Target sequence: MTFVSEGTSATDRAERYGSQLVKHFTHKDLEGSWEDGRGFVRFSAGLASFTAAPDALRLRVEADSEEGVERLRDVVERHLVRFGTRDELTVTWSDSGSEN

Starting nanobody sequence: QGQLVESGGGLVQPGGSLRLSCADAGSFFGIYGMAWYRQAPGKERELVARIYISGFTYYADFVKGRFTISRDNAKSTLYLQMNSLKPEDTAMYYCARSGPYSIDFKDYWGQGTRVTVSA

A model of the two together, with the target as the first chain:
């Protein structure tokens, strides 16, 4: 069973922040890539994926447990908010849901 | 960085309430998420609740609206208000945080505070 949570961070710099996130994590030896406004990072707890829209960076985290999803929410949000301090970035998350 | 110190545990009857506190004198809470975990005898440690730096909160399913996580940044203190306590809530309760840039999911833990719910 896969649990999923989606997040949104309002910004007109979604491409910049998305690529910065992925680059930061891949420099820490995590598997990931960013290409054409979309990217992902594979953590030990599961997968985070990102999509740059004109007005937002969209986030999706998925794991095999609700605890895994909450850990992914935390790591992604902490880094994004810190990178985006000058823009006062925040993230709005959904509750987790299961998928097959 | 300061030590995490939990307090507020104790013995309570089913249906009772407790408020747990976790003090962290060393850091600004707003730059990392914090969580409450618990470990019952013979069981693995499990997440109870997390509060994110955005203020978003997550609760494990077993909480079912009975507990509330909150924090007071001015006092550098994390709280867990526990209502409608049940015997299955008996456990050591731990406060935890990650480092601001941590990616290894290893948390910094307090020593725990014991909660016992029994008639």
């Amino acid at each position: 069973m896969t649990f999923v949570s989606e997040g949104t961070s309002a910004t007109d710099r979604a491409e910049r922040y998305g690529s910065q996130l992925v680059k930061h994590f891949t420099h820490k030896d995590l598997e990931g890539s960013w290409e054409d406004g979309r990217g992902f990072v594979r953590f030990s707890a599961g997968l985070a994926s990102f999509t740059a829209a004109p007005d937002a960076l969209r986030l999706r985290v998925e794991a095999d447990s609700e605890e895994g999803v909450e850990r992914l929410r935390d790591v992604v949000e902490r880094h994004l908010v810190r990178f985006g301090t000058r823009d006062e970035l925040t993230v709005t998350w959904s509750d987790s849901g299961s998928e097959n | 960085q300061g030590q995490l110190v939990e307090s507020g545990g104790g013995l309570v009857q089913p249906g009772g309430s407790l408020r747990l506190s976790c003090a962290d004198a060393g850091s600004f809470f707003g730059i990392y998420g914090m969580a409450w975990y618990r470990q019952a005898p013979g069981k693995e440690r499990e997440l109870v609740a997390r509060i994110y730096i955005s203020g978003f909160t997550y609760y494990a399913d077993f909480v079912k609206g009975r507990f509330t996580i909150s924090r007071d940044n001015a006092k550098s203190t994390l709280y867990l208000q526990m209502n409608s306590l049940k015997p299955e809530d008996t456990a050591m309760y731990y406060c935890a945080r990650s480092g601001p840039y941590s990616i290894d999911f290893k948390d910094y833990w307090g020593q725990g505070t014991r909660v016992t719910v029994s008639a």

The target is a DUF2218 domain-containing protein, and the site centres on a helix rich in charged residues: E70, R71, R73, D74, E77 and R78. The nanobody's CDR2 lies along this helix and reaches target W93. Its CDR3 hydrogen-bonds to target R78 and covers a more hydrophobic area that includes target F25, L30, F43 and V75.

All structures and binding effects here are computed, and none is measured. Residues are numbered sequentially along each chain, not by an antibody scheme. Every swap is made in the binder, and each design is compared with its parent, the best design up to that point.

How would you rate Y52F for affinity: positive, negative or null? Prediction: strongly negative, most likely. Binder Y52, in CDR2, rests against target E70, R73, D74 and E77, and hydrogen-bonds to R73 and the backbone of E70. Phenylalanine keeps the ring but lacks the hydroxyl, and no reliable bound structure emerges, which suggests that the hydroxyl helps to position the loop. The parent stays.

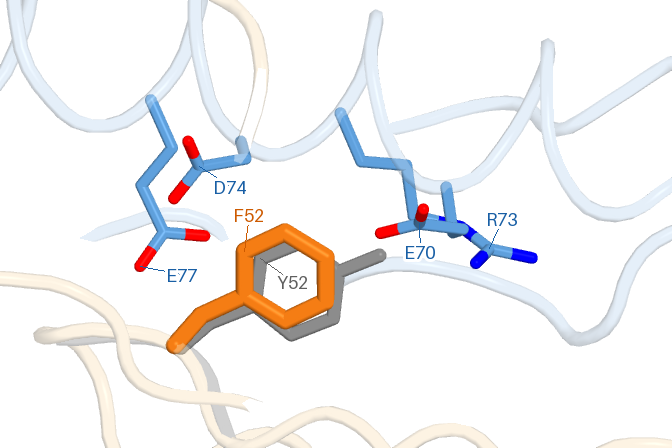
Y52F is shown with the old side chain in gray, the new one in orange, and target E70, R73, D74 and E77 in blue. The close-ups each come from a single predicted structure, whose polar contacts are dashed; the text goes by what most predictions agree on, which may be fewer bonds.

Do S54K and S102L together bring about stronger binding than the parent's? Prediction: no, binding weakens greatly. In the parent, binder S54 hydrogen-bonds to target E77 through both side chain and backbone, while the backbone of binder S102 bonds to target R78. With both serines enlarged, the nanobody cannot be placed with confidence. Crowding is plausible, but neither swap can be singled out, and both are dropped.

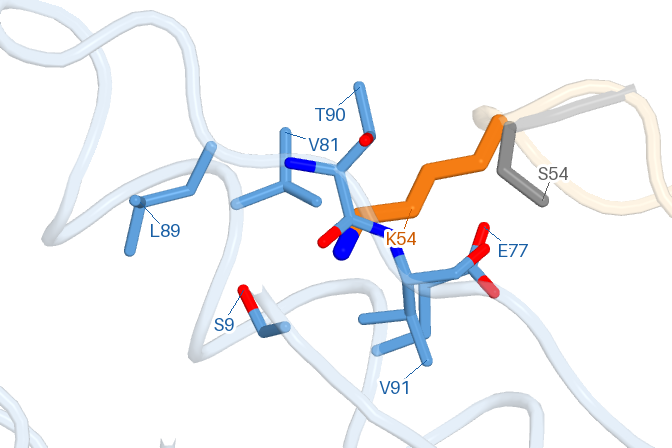
S54K is shown with nearby target residues, including E77, V81 and V91.

Does R50G improve binding to the target? Prediction: no, it makes binding much worse. Binder R50, in CDR2, sits near the like charge of target R71, so removing it might seem a relief. Yet the glycine design finds no convincing way to sit on the target. That one contact does not explain the result, and arginine stays.

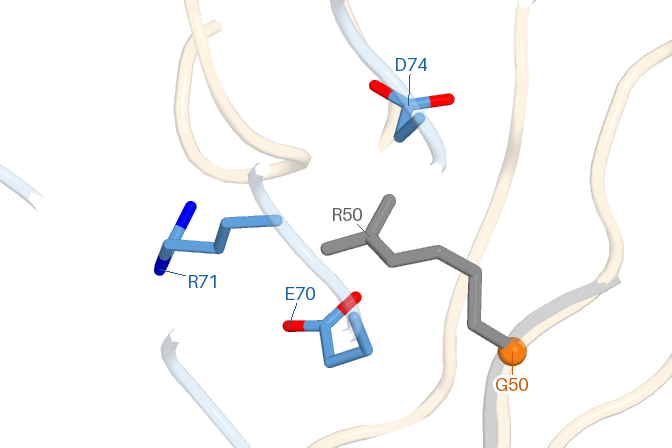
R50G is shown beside target E70, R71 and D74.

Would G33P disrupt binding? Prediction: no, binding looks about the same. Binder G33, in CDR1, only grazes target D74 and R78, whereas proline rests against D74. The nanobody shifts: its Y52 trades hydrogen bonds with target E70 and R73 for one with E67, and its Y37 loses a bond to target R71. Gains and losses may cancel, and the swap is not kept.

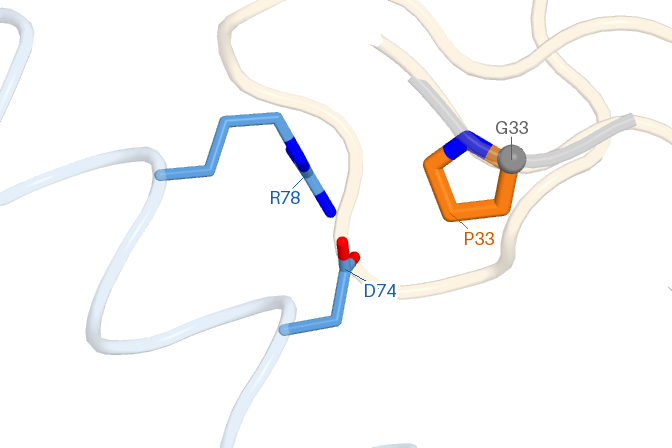
G33P is shown beside target D74 and R78.

Would you label G33S a gain, a loss or neutral for binding? Prediction: a gain. Where glycine hardly reaches the target, serine hydrogen-bonds to target D74, and binder S98 now also leans on target R78. A small hydroxyl is a natural partner for a carboxylate, which probably accounts for the benefit. This design becomes the parent.

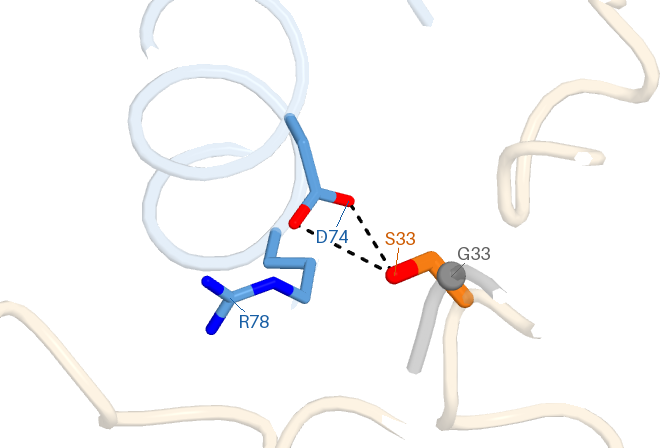
G33S is shown beside target D74 and R78.

Is F105L positive, negative or null for affinity? Prediction: negative, most likely. Binder F105, in CDR3, nestles against target F43, A45, R71 and V75. Leucine keeps the backbone hydrogen bond and packing with R71 but loses the other three partners. It is hydrophobic too, yet apparently too small to span this patch, so phenylalanine stays.

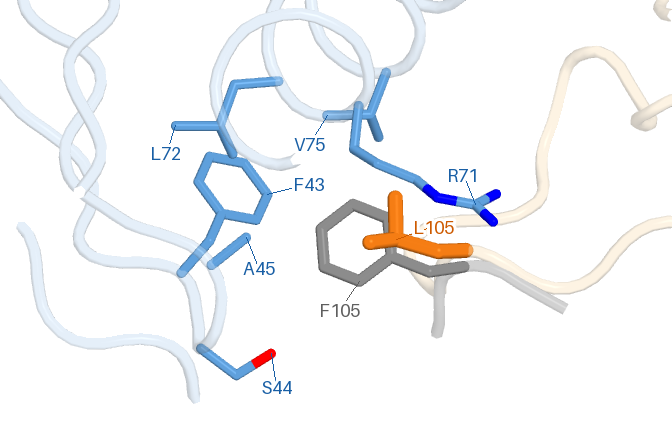
F105L is shown among target residues including F43, A45, R71 and V75.

Does R50H give stronger binding than the parent's? Prediction: no, binding weakens sharply. In this parent, binder R50 forms a salt bridge with target E70 and lies against E70 and D74, though it is still near R71. The histidine design yields no trustworthy complex. Shorter and mostly uncharged, histidine is presumably a poor substitute beside two acids, and it is set aside.

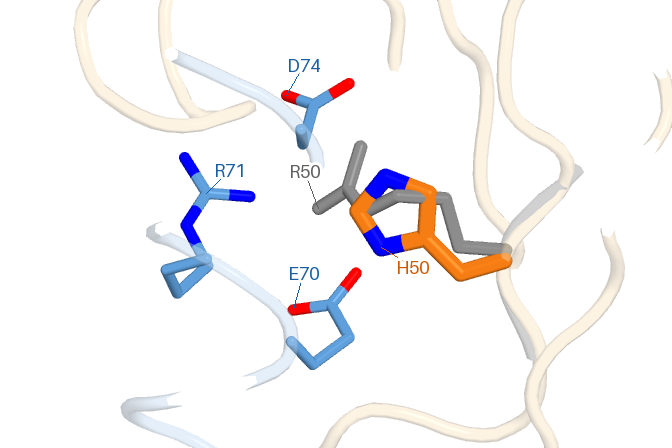
R50H is shown beside target E70, R71 and D74.

Does G99E improve binding? Prediction: no, it is roughly neutral. Binder G99, in CDR3, hydrogen-bonds to target R78 through its backbone, and glutamate does the same. The added acid makes no salt bridge, so it seems to be tolerated without contributing. The parent is unchanged.

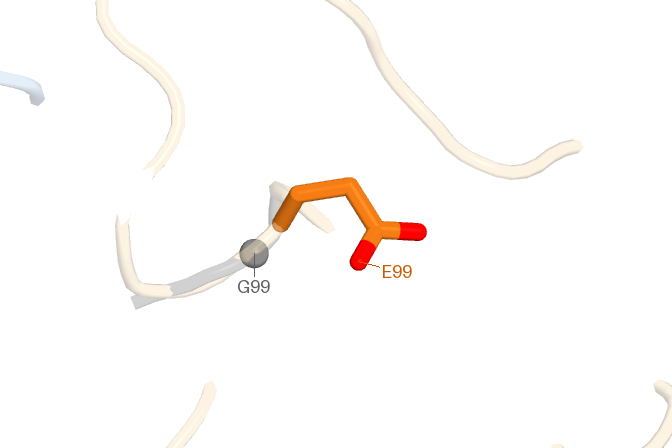
G99E is shown with no target residue close enough to be drawn.

Would Y52F disrupt binding now that the parent carries S33? Prediction: yes, binding is severely disrupted. Binder Y52 still hydrogen-bonds to target R73 and the E70 backbone, and without its hydroxyl there is again no dependable placement. The extra bond from CDR1 does not appear to compensate, so tyrosine stays.

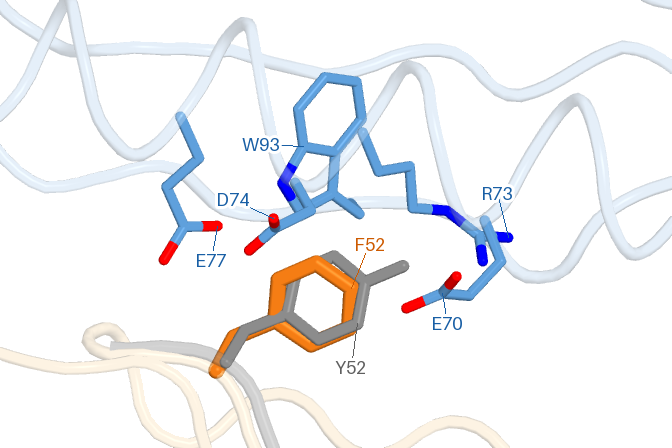
Y52F is shown with target E70, R73, D74, E77 and W93.

Is Y32S a gain, a loss or neutral for binding? Prediction: a gain. Binder Y32, in CDR1, has no consistent contact with the target, and serine merely brushes target R78. Elsewhere, binder Y52 gains packing against target E70 and binder S98 a hydrogen bond to target R78, while binder R50 comes away from target D74. The benefit may be indirect, with a smaller residue letting neighbouring loops settle. Y32S is carried forward.

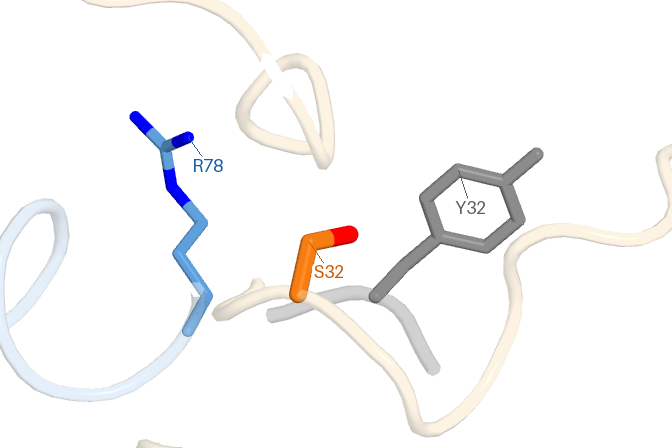
Y32S is shown beside target R78.

How would you rate F56S for affinity? Prediction: strongly negative, most likely. Binder F56, in CDR2, lies across target R73, W93 and S94, linking the helix to a strand. Serine holds none of these contacts. Binder I53 gains contact with target V81, but its backbone bond to target E77 goes, as does the bond from binder S98 to target D74. The broad aromatic face probably steadies this side of the interface, and F56 is retained.

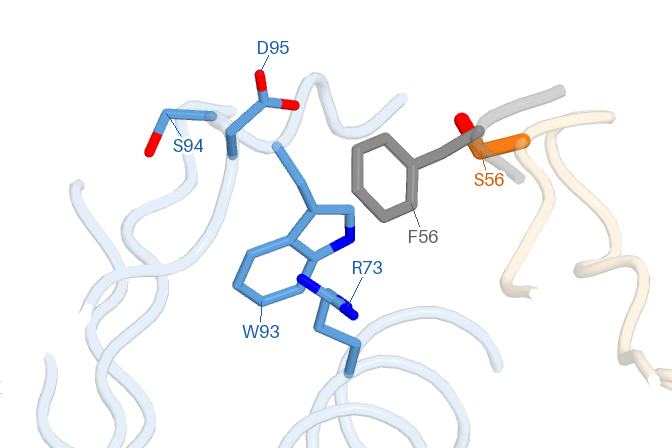
F56S is shown with target R73, W93, S94 and D95.

Does R50N bring about stronger binding than the parent's? Prediction: no, binding is far weaker. The salt bridge to target E70 disappears, and asparagine finds no lasting partner. The nanobody shifts, its L47 leaves target E70, and its Y52 exchanges hydrogen bonds with target E70 and R73 for one with E67. Polarity without length or charge seems insufficient here, and the parent stands.

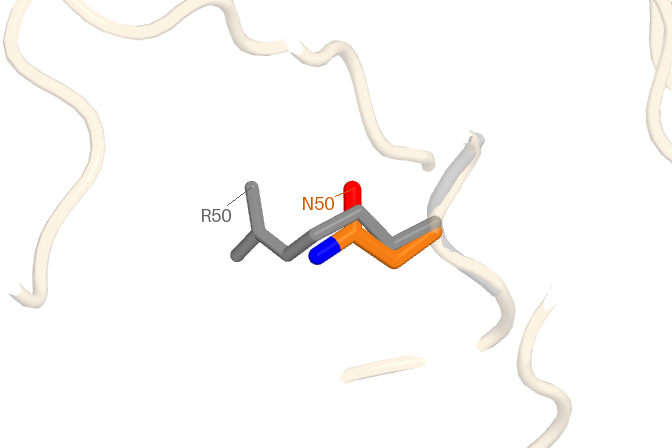
R50N is shown in close-up.

Do I103V and D107L together improve binding? Prediction: yes. Both lie in CDR3. Valine keeps isoleucine's contacts with target F25, K28 and L30, while leucine gives up the salt bridge from binder D107 to target R71 and makes no stable contact of its own. Binder D104 gains a backbone bond to target R78, and binder R50 is no longer close to target R71, although the bonds from binder Y52 to target R73 and from binder S98 to target R78 are lost. These mixed changes offer no simple explanation, and neither swap can take the credit alone. Both enter the parent.

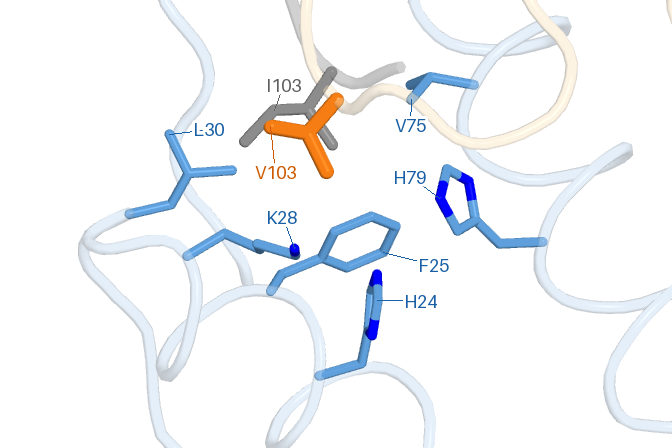
I103V is shown among target residues including F25, K28 and L30.

Would Y101W with S102W disrupt binding? Prediction: yes, binding is badly disrupted. At binder position 101, tryptophan still lies against target R82 but loses the backbone hydrogen bond to target H79. At 102, the backbone bond to target R78 survives. Binder L107 now touches target R71, and binder R50 is back near that like charge. Two bulky rings may strain CDR3, though their effects cannot be separated, and neither is kept.

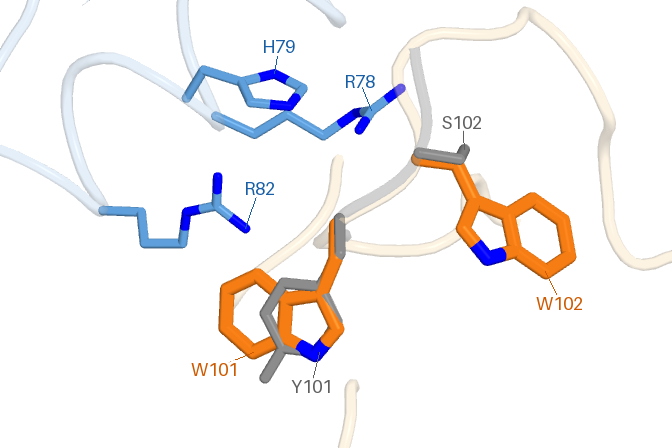
Y101W and S102W are shown with target R78, H79 and R82.

Which label fits V103L for binding: gain, loss or neutral? Prediction: a loss. Leucine retains target F25 and K28 but misses L30. Binder Y101 loses its bond to target H79, and binder F105 slips off target F43 and A45; new contacts with target D74 and V91 apparently do not make up for this. Valine and isoleucine both branch next to the backbone, a shape that may fit this patch better. Valine stays.

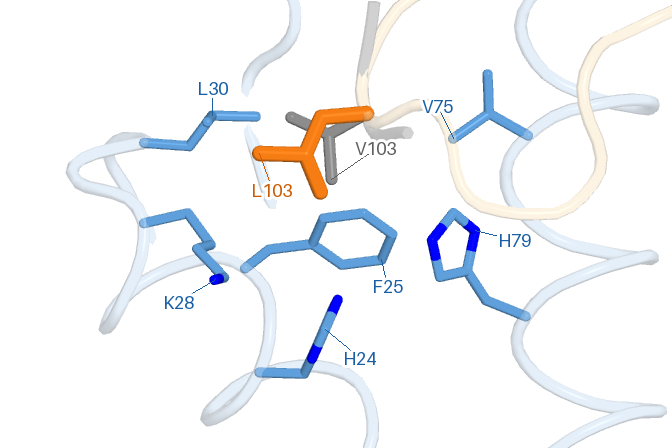
V103L is shown among target residues including F25, K28, L30 and H79.

Is R50K positive, negative or null for affinity? Prediction: negative, most likely. Lysine hydrogen-bonds to the backbone of target E70 and touches target D74, but the salt bridge is gone, and binder L47 loses contact with E70. The setback is milder than those with glycine, histidine or asparagine. This suggests that a long, positive side chain helps, and that arginine's forked tip pairs best with the acid. R50 remains.

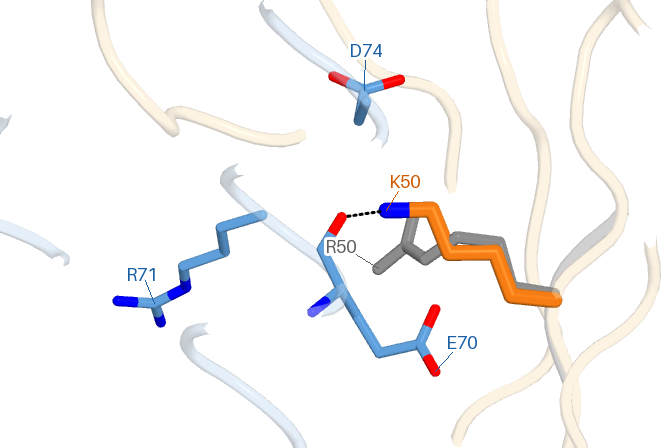
R50K is shown beside target E70, R71 and D74.

Do F56E and G99E together give stronger binding than the parent's? Prediction: no, binding weakens greatly. Glutamate at binder position 56 abandons target R73, W93 and S94 and touches only T92, while position 99 keeps its backbone bond to target R78. Among other changes, binder Y52 loses packing against target E70 and E77. Since G99E alone is about neutral in an earlier parent, the missing ring is the likelier cause, in keeping with F56S. Both swaps are dropped.

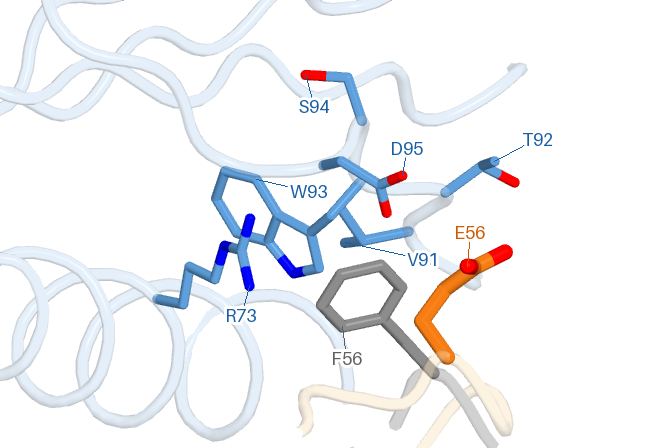
F56E is shown among target residues including R73, T92, W93 and S94.

Does S54G improve binding to the target? Prediction: yes. Binder position 54 loses its side-chain hydrogen bond to target E77 and keeps the backbone one, so the contacts alone do not explain the gain. Glycine can adopt backbone angles that are costly for other residues, and it may let CDR2 turn more comfortably. The swap is kept.

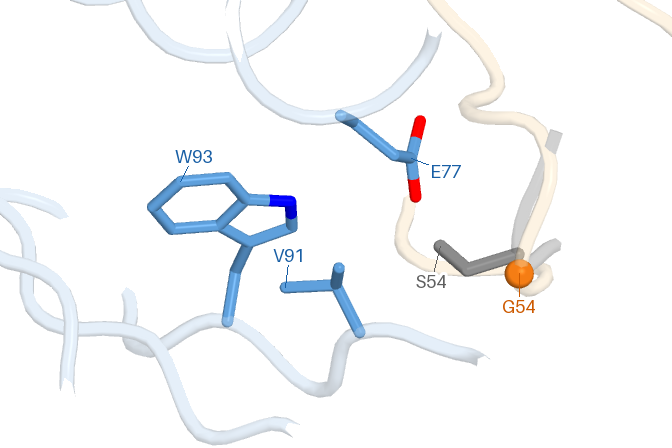
S54G is shown with target E77, V91 and W93.

The best design overall carries Y32S, G33S, S54G, I103V and D107L. It is predicted to bind far better than the starting nanobody, and its interface is modelled with confidence.

Final sequence: QGQLVESGGGLVQPGGSLRLSCADAGSFFGISSMAWYRQAPGKERELVARIYIGGFTYYADFVKGRFTISRDNAKSTLYLQMNSLKPEDTAMYYCARSGPYSVDFKLYWGQGTRVTVSA

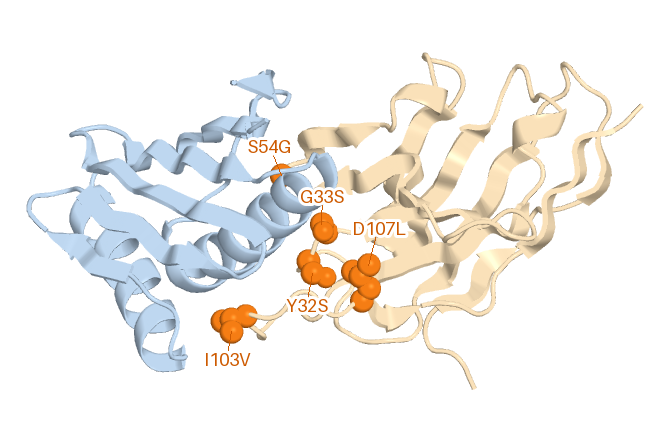
The whole final complex is shown with the target in pale blue, the binder in pale orange, and the side chains that differ from the start as orange spheres.

What, then, does this target want from a binder? In CDR2, the predictions favor arginine at 50 for a salt bridge with target E70, tyrosine at 52 to lay a ring on the helix and hydrogen-bond to E70, and phenylalanine at 56 to cover target R73 and W93. Small residues do well around these anchors: serine at 33 to bond with target D74, serine at 32, and glycine at 54.

In CDR3, the predictions favor a backbone that hydrogen-bonds to target R78 and H79, valine over leucine at 103 against target F25, K28 and L30, and phenylalanine at 105 against target F43, A45 and V75. The salt bridge from binder position 107 appears dispensable, at least alongside V103.

They argue against shortening or neutralizing binder residue 50, removing the hydroxyl at 52, and giving up the rings at 56 or 105. Added bulk at 102 also fares poorly when paired with a larger residue at 54 or 101. Even conservative swaps deserve caution, because the modelled interface appears to depend on the exact reach and shape of its side chains.